# Side-chain changes in a minibinder against a GIY-YIG nuclease family protein

The target is a GIY-YIG nuclease family protein from Nostocales.

Target sequence: MIKSGVIFVISNIGSIGRDIYRISMTKSSKPDEYVSVMTPVVPFPFDIHLKIFSEDAIDTLRLLHQRFYDKRVNIVNERREFFRLSLDEIYRTVEEISQQTGALTILKNERVPQAYEYRRIAAQKKQHSTSKDTDLEENQIA

Starting binder: QEEDEEKLEYVIELVEDLMDIILYIFIKNGDPEDVKKIQELFKEPMNDKESVIKALRKLKRIFKDINPDAVDVFDKLLEALQ

The two are predicted to dock like this:
Amino acid sequence: MIKSGVIFVISNIGSIGRDIYRISMTKSSKPDEYVSVMTPVVPFPFDIHLKIFSEDAIDTLRLLHQRFYDKRVNIVNERREFFRLSLDEIYRTVEEISQQTGALTILKNERVPQAYEYRRIAAQKKQHSTSKDTDLEENQIA
Amino acid sequence: QEEDEEKLEYVIELVEDLMDIILYIFIKNGDPEDVKKIQELFKEPMNDKESVIKALRKLKRIFKDINPDAVDVFDKLLEALQ
Repeated sequence: MIKSGVIFVISNIGSIGRDIYRISMTKSSKPDEYVSVMTPVVPFPFDIHLKIFSEDAIDTLRLLHQRFYDKRVNIVNERREFFRLSLDEIYRTVEEISQQTGALTILKNERVPQAYEYRRIAAQKKQHSTSKDTDLEENQIA
Repeated sequence: QEEDEEKLEYVIELVEDLMDIILYIFIKNGDPEDVKKIQELFKEPMNDKESVIKALRKLKRIFKDINPDAVDVFDKLLEALQ
């Protein structure tokens, strides 16, 4: 039985509001597709704050959900993986579990939450007009 | 056969994750008629191939008018059950 997997901490200010995070995991061989497959079912793309490899992802997720039990948005349905808390609290708890278990590897840690897809689109438009000017300056006497 | 059971388990888990996200978002922001349809899907057990296929087809119907790109996701999941 494969116990390893990737835990994702994601947010979506435009779709689900501020200070709400989904903490879930996948055992998929293509973990990078796990969040992207969800994009078409939401109004705005998710922001990924943490991507954590765990040698025992089921147990790691259980520990996180237990530590955040009182922060669950709807406690009637325990299958919901949404929690209202700060990102700092999440990072601190992940670090504590990492130190206690030694089984975690942080693959991605991004504290700049807001609208990742929006910011990429805006940067794309700026890059189109600015990058051409910058490239010309870099290549002017080659 | 063992590979088919692993694929079914994977698809069930992914569909449950998608339904959890969809339900949460639609309760906050969705059209009440769509919320009702999604809540009814959440009440049905999803423990065999037929029930998963039924859920995916209902999700396709709901999302056809909301976001056709979601239909592609559901179609890929249906293909994985083949």

All structures and binding effects here are computed, not measured.

## Y24L/A70E

The Y24L/A70E interaction is predicted to lose much of its strength against the reference, the best design so far (initially the starting binder). Binder Y24, in helix 1, rests against target I16, I20, V73 and F82, while A70, in helix 4, meets target P40. The variant cannot be placed reliably, so reduced packing and a charge beside proline are only possible causes.

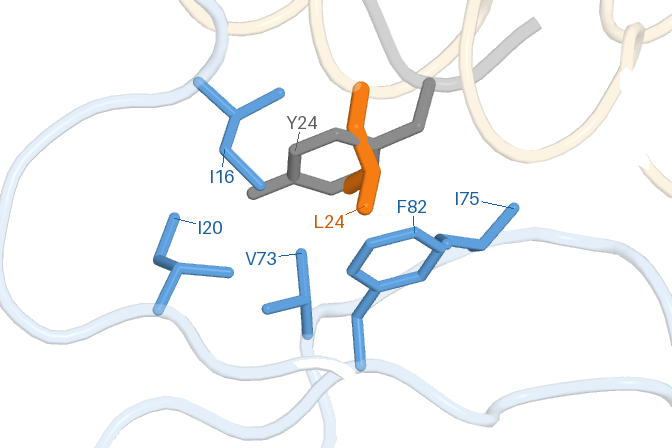
Y24L (old side chain gray, new orange) beside target I16, I20, V73 and F82 (blue). Throughout, dashed lines are the polar contacts of just the one model drawn; the text follows the consensus of the predictions, so the two can differ.

## L18M/F74Y

L18M/F74Y has lower predicted affinity than the reference. Both positions still meet target V41, and M18 keeps target M38, but binder D69 loses target P40 and binder V73 loses target V37. The new side chains may nudge helix 4 aside.

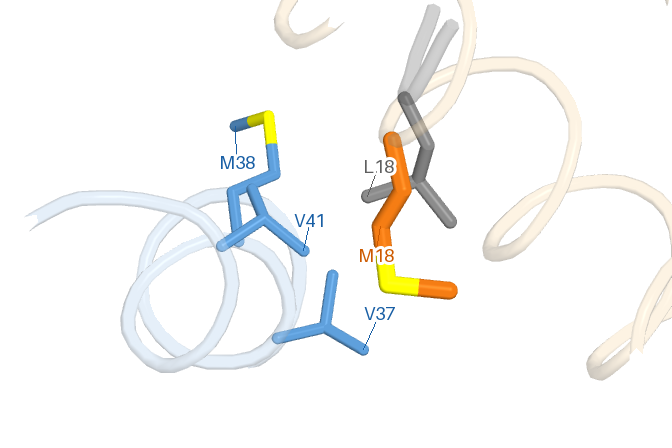
L18M beside target V37, M38 and V41.

## L14R/L18M/I27P

Versus the reference, L14R/L18M/I27P is modelled to bind worse. No dependable arrangement emerges. Arginine puts charge where binder L14 touched nonpolar target V37, and proline could distort helix 1 even though I27 had no steady target contact.

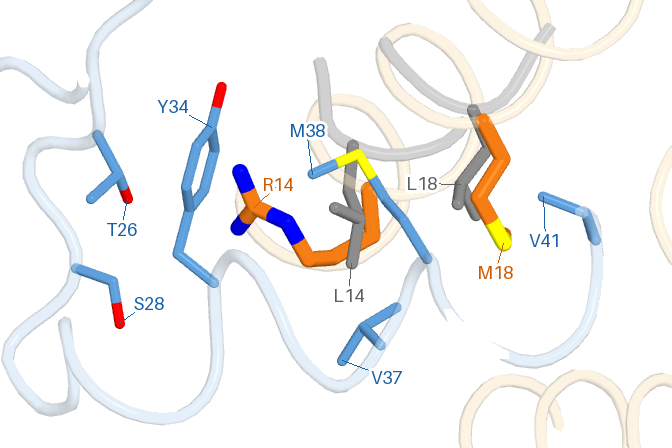
L14R and L18M near target Y34, V37, M38 and V41.

## I21Q/N29T

For I21Q/N29T, we'd expect binding far weaker than the reference's. Binder I21 nestles among target R22, M38 and F46, whereas N29 only grazes target S15. A polar amide in that largely greasy site seems the likelier problem, though the variant's placement is uncertain.

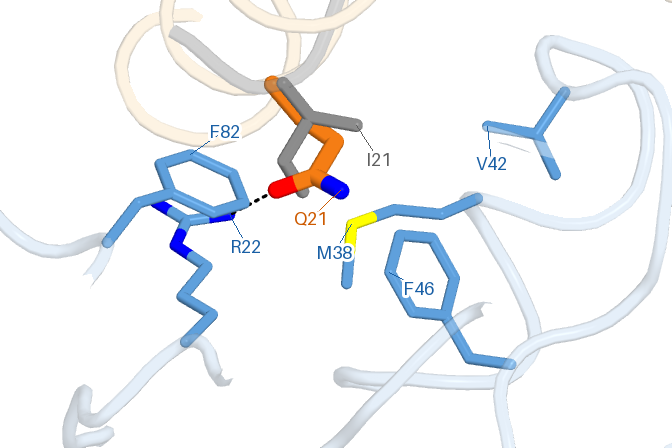
I21Q among target R22, M38, F46 and F82.

## D69L/V73F

The D69L/V73F interaction loses predicted strength against the reference. Both original helix 4 residues lean on target P40, and binder V73 also reaches target V37. Phenylalanine may be too bulky here, but there is no trustworthy structure to check.

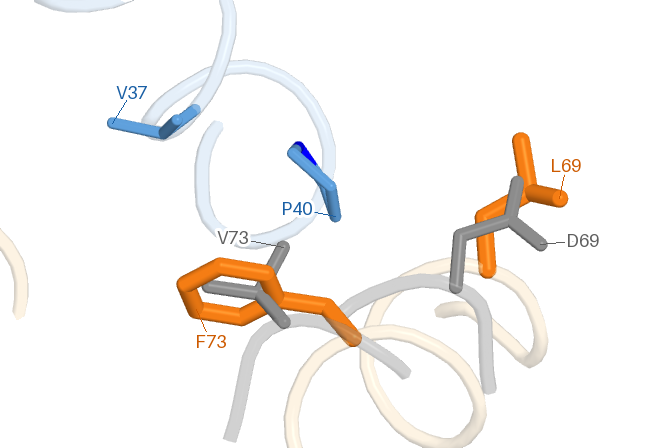
D69L and V73F beside target V37 and P40.

## I21Q/I25V/K28I

Computed affinity for I21Q/I25V/K28I is far below the reference's. Besides making binder position 21 polar, the variant shortens I25, which touched target S15, I16, V42 and P43, and replaces K28, which hydrogen-bonded to the target's I16 backbone. With no settled complex, these effects cannot be separated.

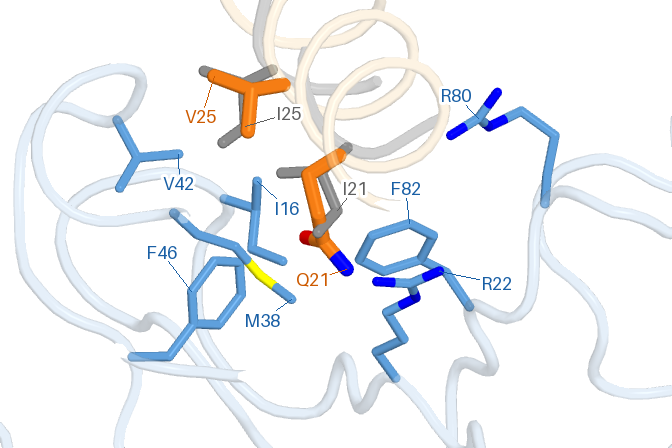
I21Q and I25V near target I16, M38, V42 and F46.

## E16Q/V73Y

Compared with the reference, E16Q/V73Y is predicted to bind worse. Binder E16's salt bridge to target R79 fades to a glancing contact. Binder Y73 leaves target V37 and P40 and merely brushes V41, while binder I25 and D69 also lose packing. Again, an aromatic ring may fit position 73 poorly.

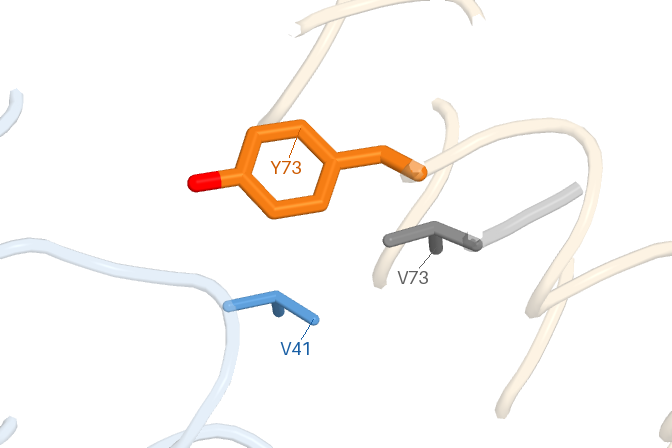
V73Y near target V41, with the old binder overlaid on the new pose.

## F42L/F63L

We'd expect F42L/F63L to bind more weakly than the reference. Binder F42, in helix 2, only skims target N77, while F63, in helix 3, presses on target V41. A smaller side chain may cover that valine less well, although the variant has no reliable placement.

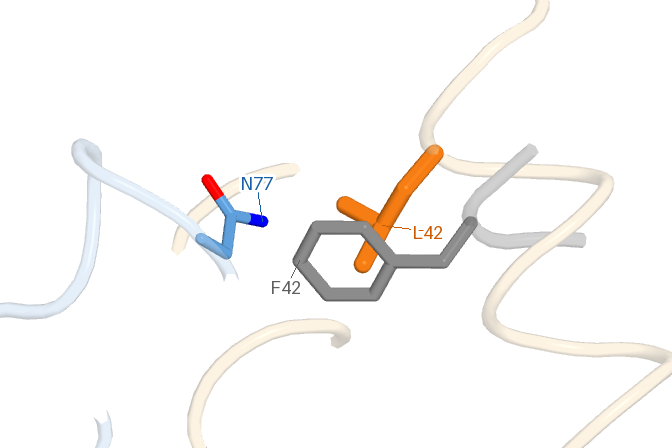
F42L beside target N77.

## E13K/E16D

The E13K/E16D interaction gains predicted strength over the reference. Binder position 13, previously without a steady partner, now hydrogen-bonds to the target's M25 backbone, while the shorter D16 gives up the salt bridge to target R79. Binder L14, D20 and I21 gain packing on target Y34, R22 and F82, respectively, suggesting that helix 1 seats more closely. Both changes enter the reference.

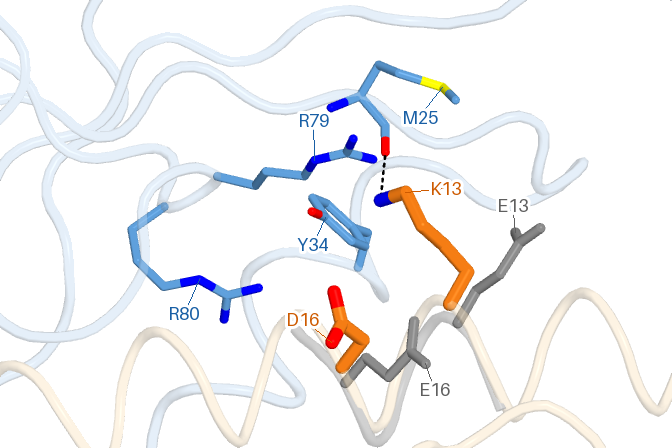
E13K and E16D with target M25, Y34, R79 and R80.

## Y24H/V35I/N67S

Y24H/V35I/N67S has lower modelled affinity than the new reference. The smaller, more polar H24 loses target I20 and I75. Binder position 35, in helix 2, has no steady contact either way, and loop residue S67 keeps asparagine's hydrogen bond to the target's P40 backbone. Binder D69 and A70 lose P40, and K13 approaches like-charged target R22, so the cost may be shared.

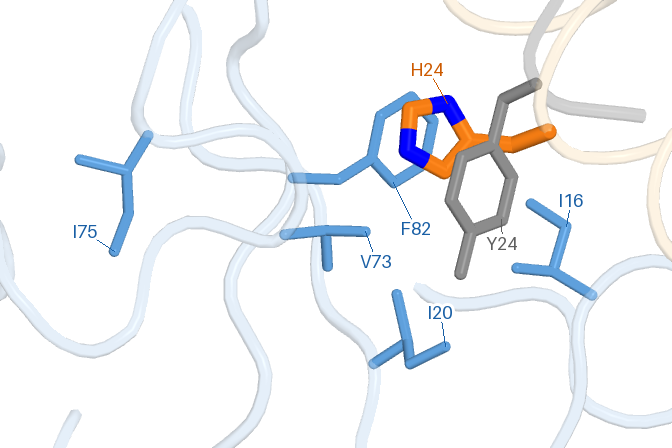
Y24H among target I16, I20, V73, I75 and F82.

## N67S/V73L

Versus the reference, N67S/V73L is predicted to bind far better. S67 retains the backbone hydrogen bond to target P40, and L73 still rests on that proline, so local contacts hardly explain the gain. Elsewhere, binder K13 gains a hydrogen bond to target Y34, and D17 and L18 settle against target R22 and V41, though binder L14 and Y24 shed some packing. Both changes are carried forward.

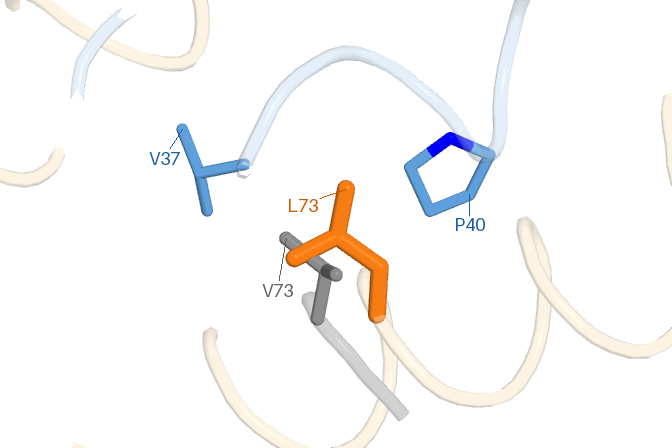
V73L beside target V37 and P40.

## I22Q/F63L

For I22Q/F63L, expected binding is far weaker than the reference's. Both binder positions go from packing against target V41 to scarcely reaching it, and binder F74 loses it too. This suggests that V41 needs a full hydrophobic surround, which polar glutamine and smaller leucine cannot supply.

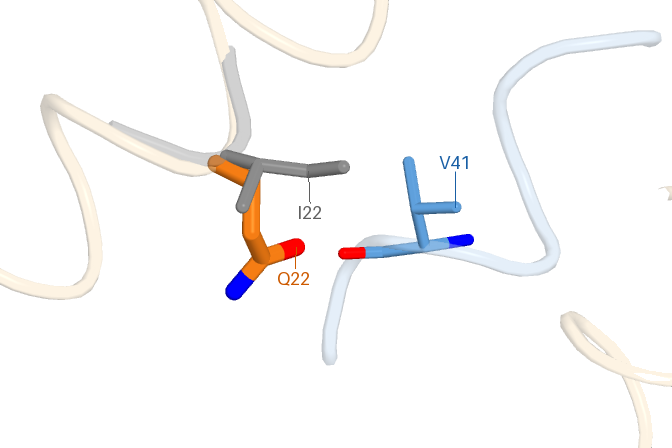
I22Q beside target V41.

## L23E/Y24I/F42S

The modelled L23E/Y24I/F42S interaction gains strength over the reference. Binder E23 keeps leucine's packing on target R80 and adds a salt bridge, and binder D16 replaces D20 as another charge partner for that arginine. I24 retains only target I16 and F82, while S42 gives up packing on target R79 and R80 and a backbone hydrogen bond. Charge pairing plausibly outweighs these losses. All three changes join the reference.

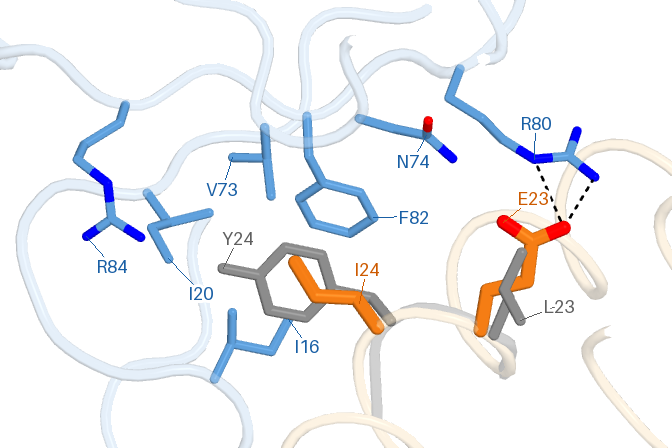
L23E and Y24I with target I16, R80 and F82.

## L14K/M19I/D20S

Predicted affinity for L14K/M19I/D20S falls far below the reference's. Binder D20 formed a salt bridge with target R22, hydrogen-bonded to the E81 backbone and touched R80 and F82; small, neutral serine keeps only R80. Binder K14 loses target M38, position 19 remains marginal, and K13 and D17 lose their hydrogen bonds to target Y34. New hydrogen bonds from binder S42 apparently cannot compensate.

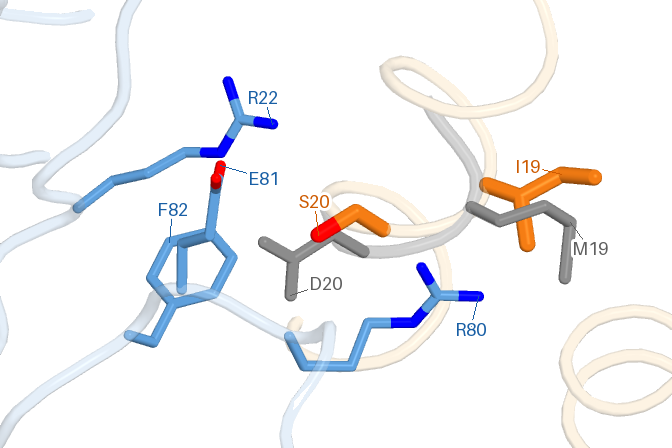
M19I and D20S near target R22, R80, E81 and F82.

## S42E/L77N

Against the reference, S42E/L77N is predicted to bind about equally well. Binder E42 gains packing and a salt bridge with target R80, while position 77, in helix 4, stays off the interface. Binder E23 loses packing on R80, and L14 on target V37 and M38, perhaps cancelling the gain. The reference stands.

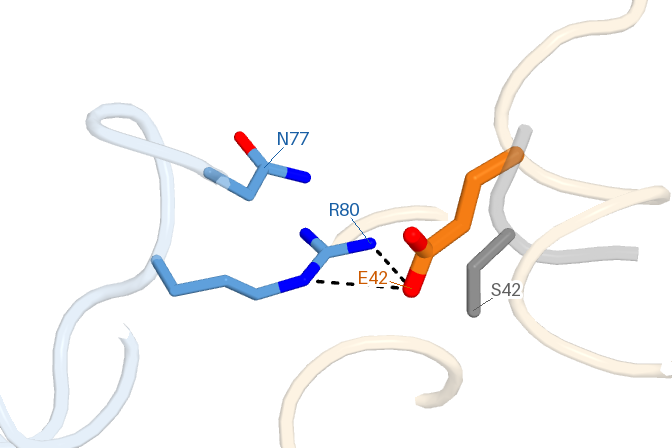
S42E beside target N77 and R80.

## K13Y/D17E/S67E

For K13Y/D17E/S67E, we'd expect weaker binding than the reference's. Binder Y13 loses lysine's hydrogen bonds to target M25 and Y34. E67, whose carboxylate cannot donate a hydrogen bond, loses the one to target P40. The longer E17 keeps its polar links to target R22 and Y34 but no longer packs against them. Any of these could contribute.

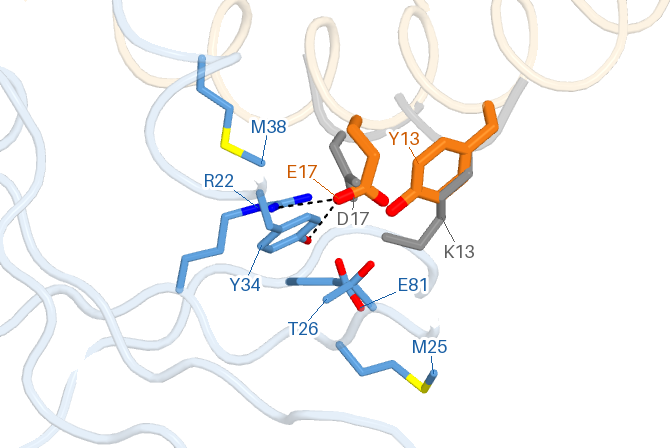
K13Y and D17E with target R22, M25, T26 and Y34.

## What the predictions favor

The best design overall carries E13K/E16D/L23E/Y24I/F42S/N67S/V73L and is predicted to bind far better than the start, with a confidently modelled interface.

Final binder: QEEDEEKLEYVIKLVDDLMDIIEIIFIKNGDPEDVKKIQELSKEPMNDKESVIKALRKLKRIFKDISPDAVDLFDKLLEALQ

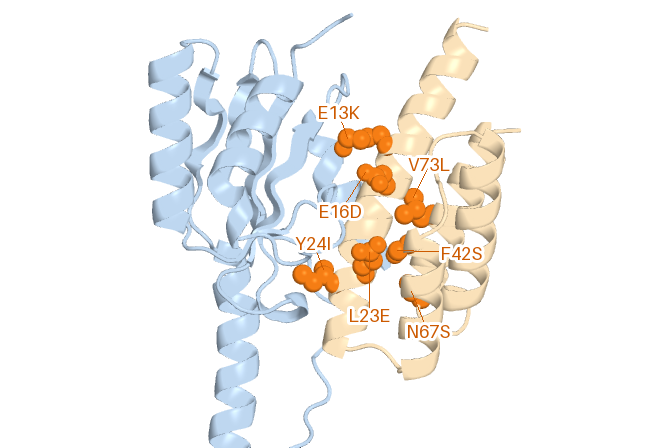
The final complex, with the target pale blue, the binder pale orange and side chains changed from the start as orange spheres.

Because changes came in groups, individual preferences are inferences. The predictions favor a hydrophobic center: binder L18, I22, F63 and F74 around target V41, L14 on target V37 and M38, and I21 against target M38, F46 and F82. Binder position 24 need not be aromatic, since isoleucine still covers target I16 and F82.

Around that center, they favor acidic binder residues facing target arginines: D17 and D20 for R22, D16 for R79 and R80, and E23 for R80. Hydrogen-bond donors at binder positions 13 and 67 suit the target's backbone, while binder A70 and L73 give target P40 nonpolar cover.

They disfavor polar or charged replacements at binder positions 14, 21 and 22, shrinking F63, aromatic rings at 73, removing the acid at 20, and proline within helix 1.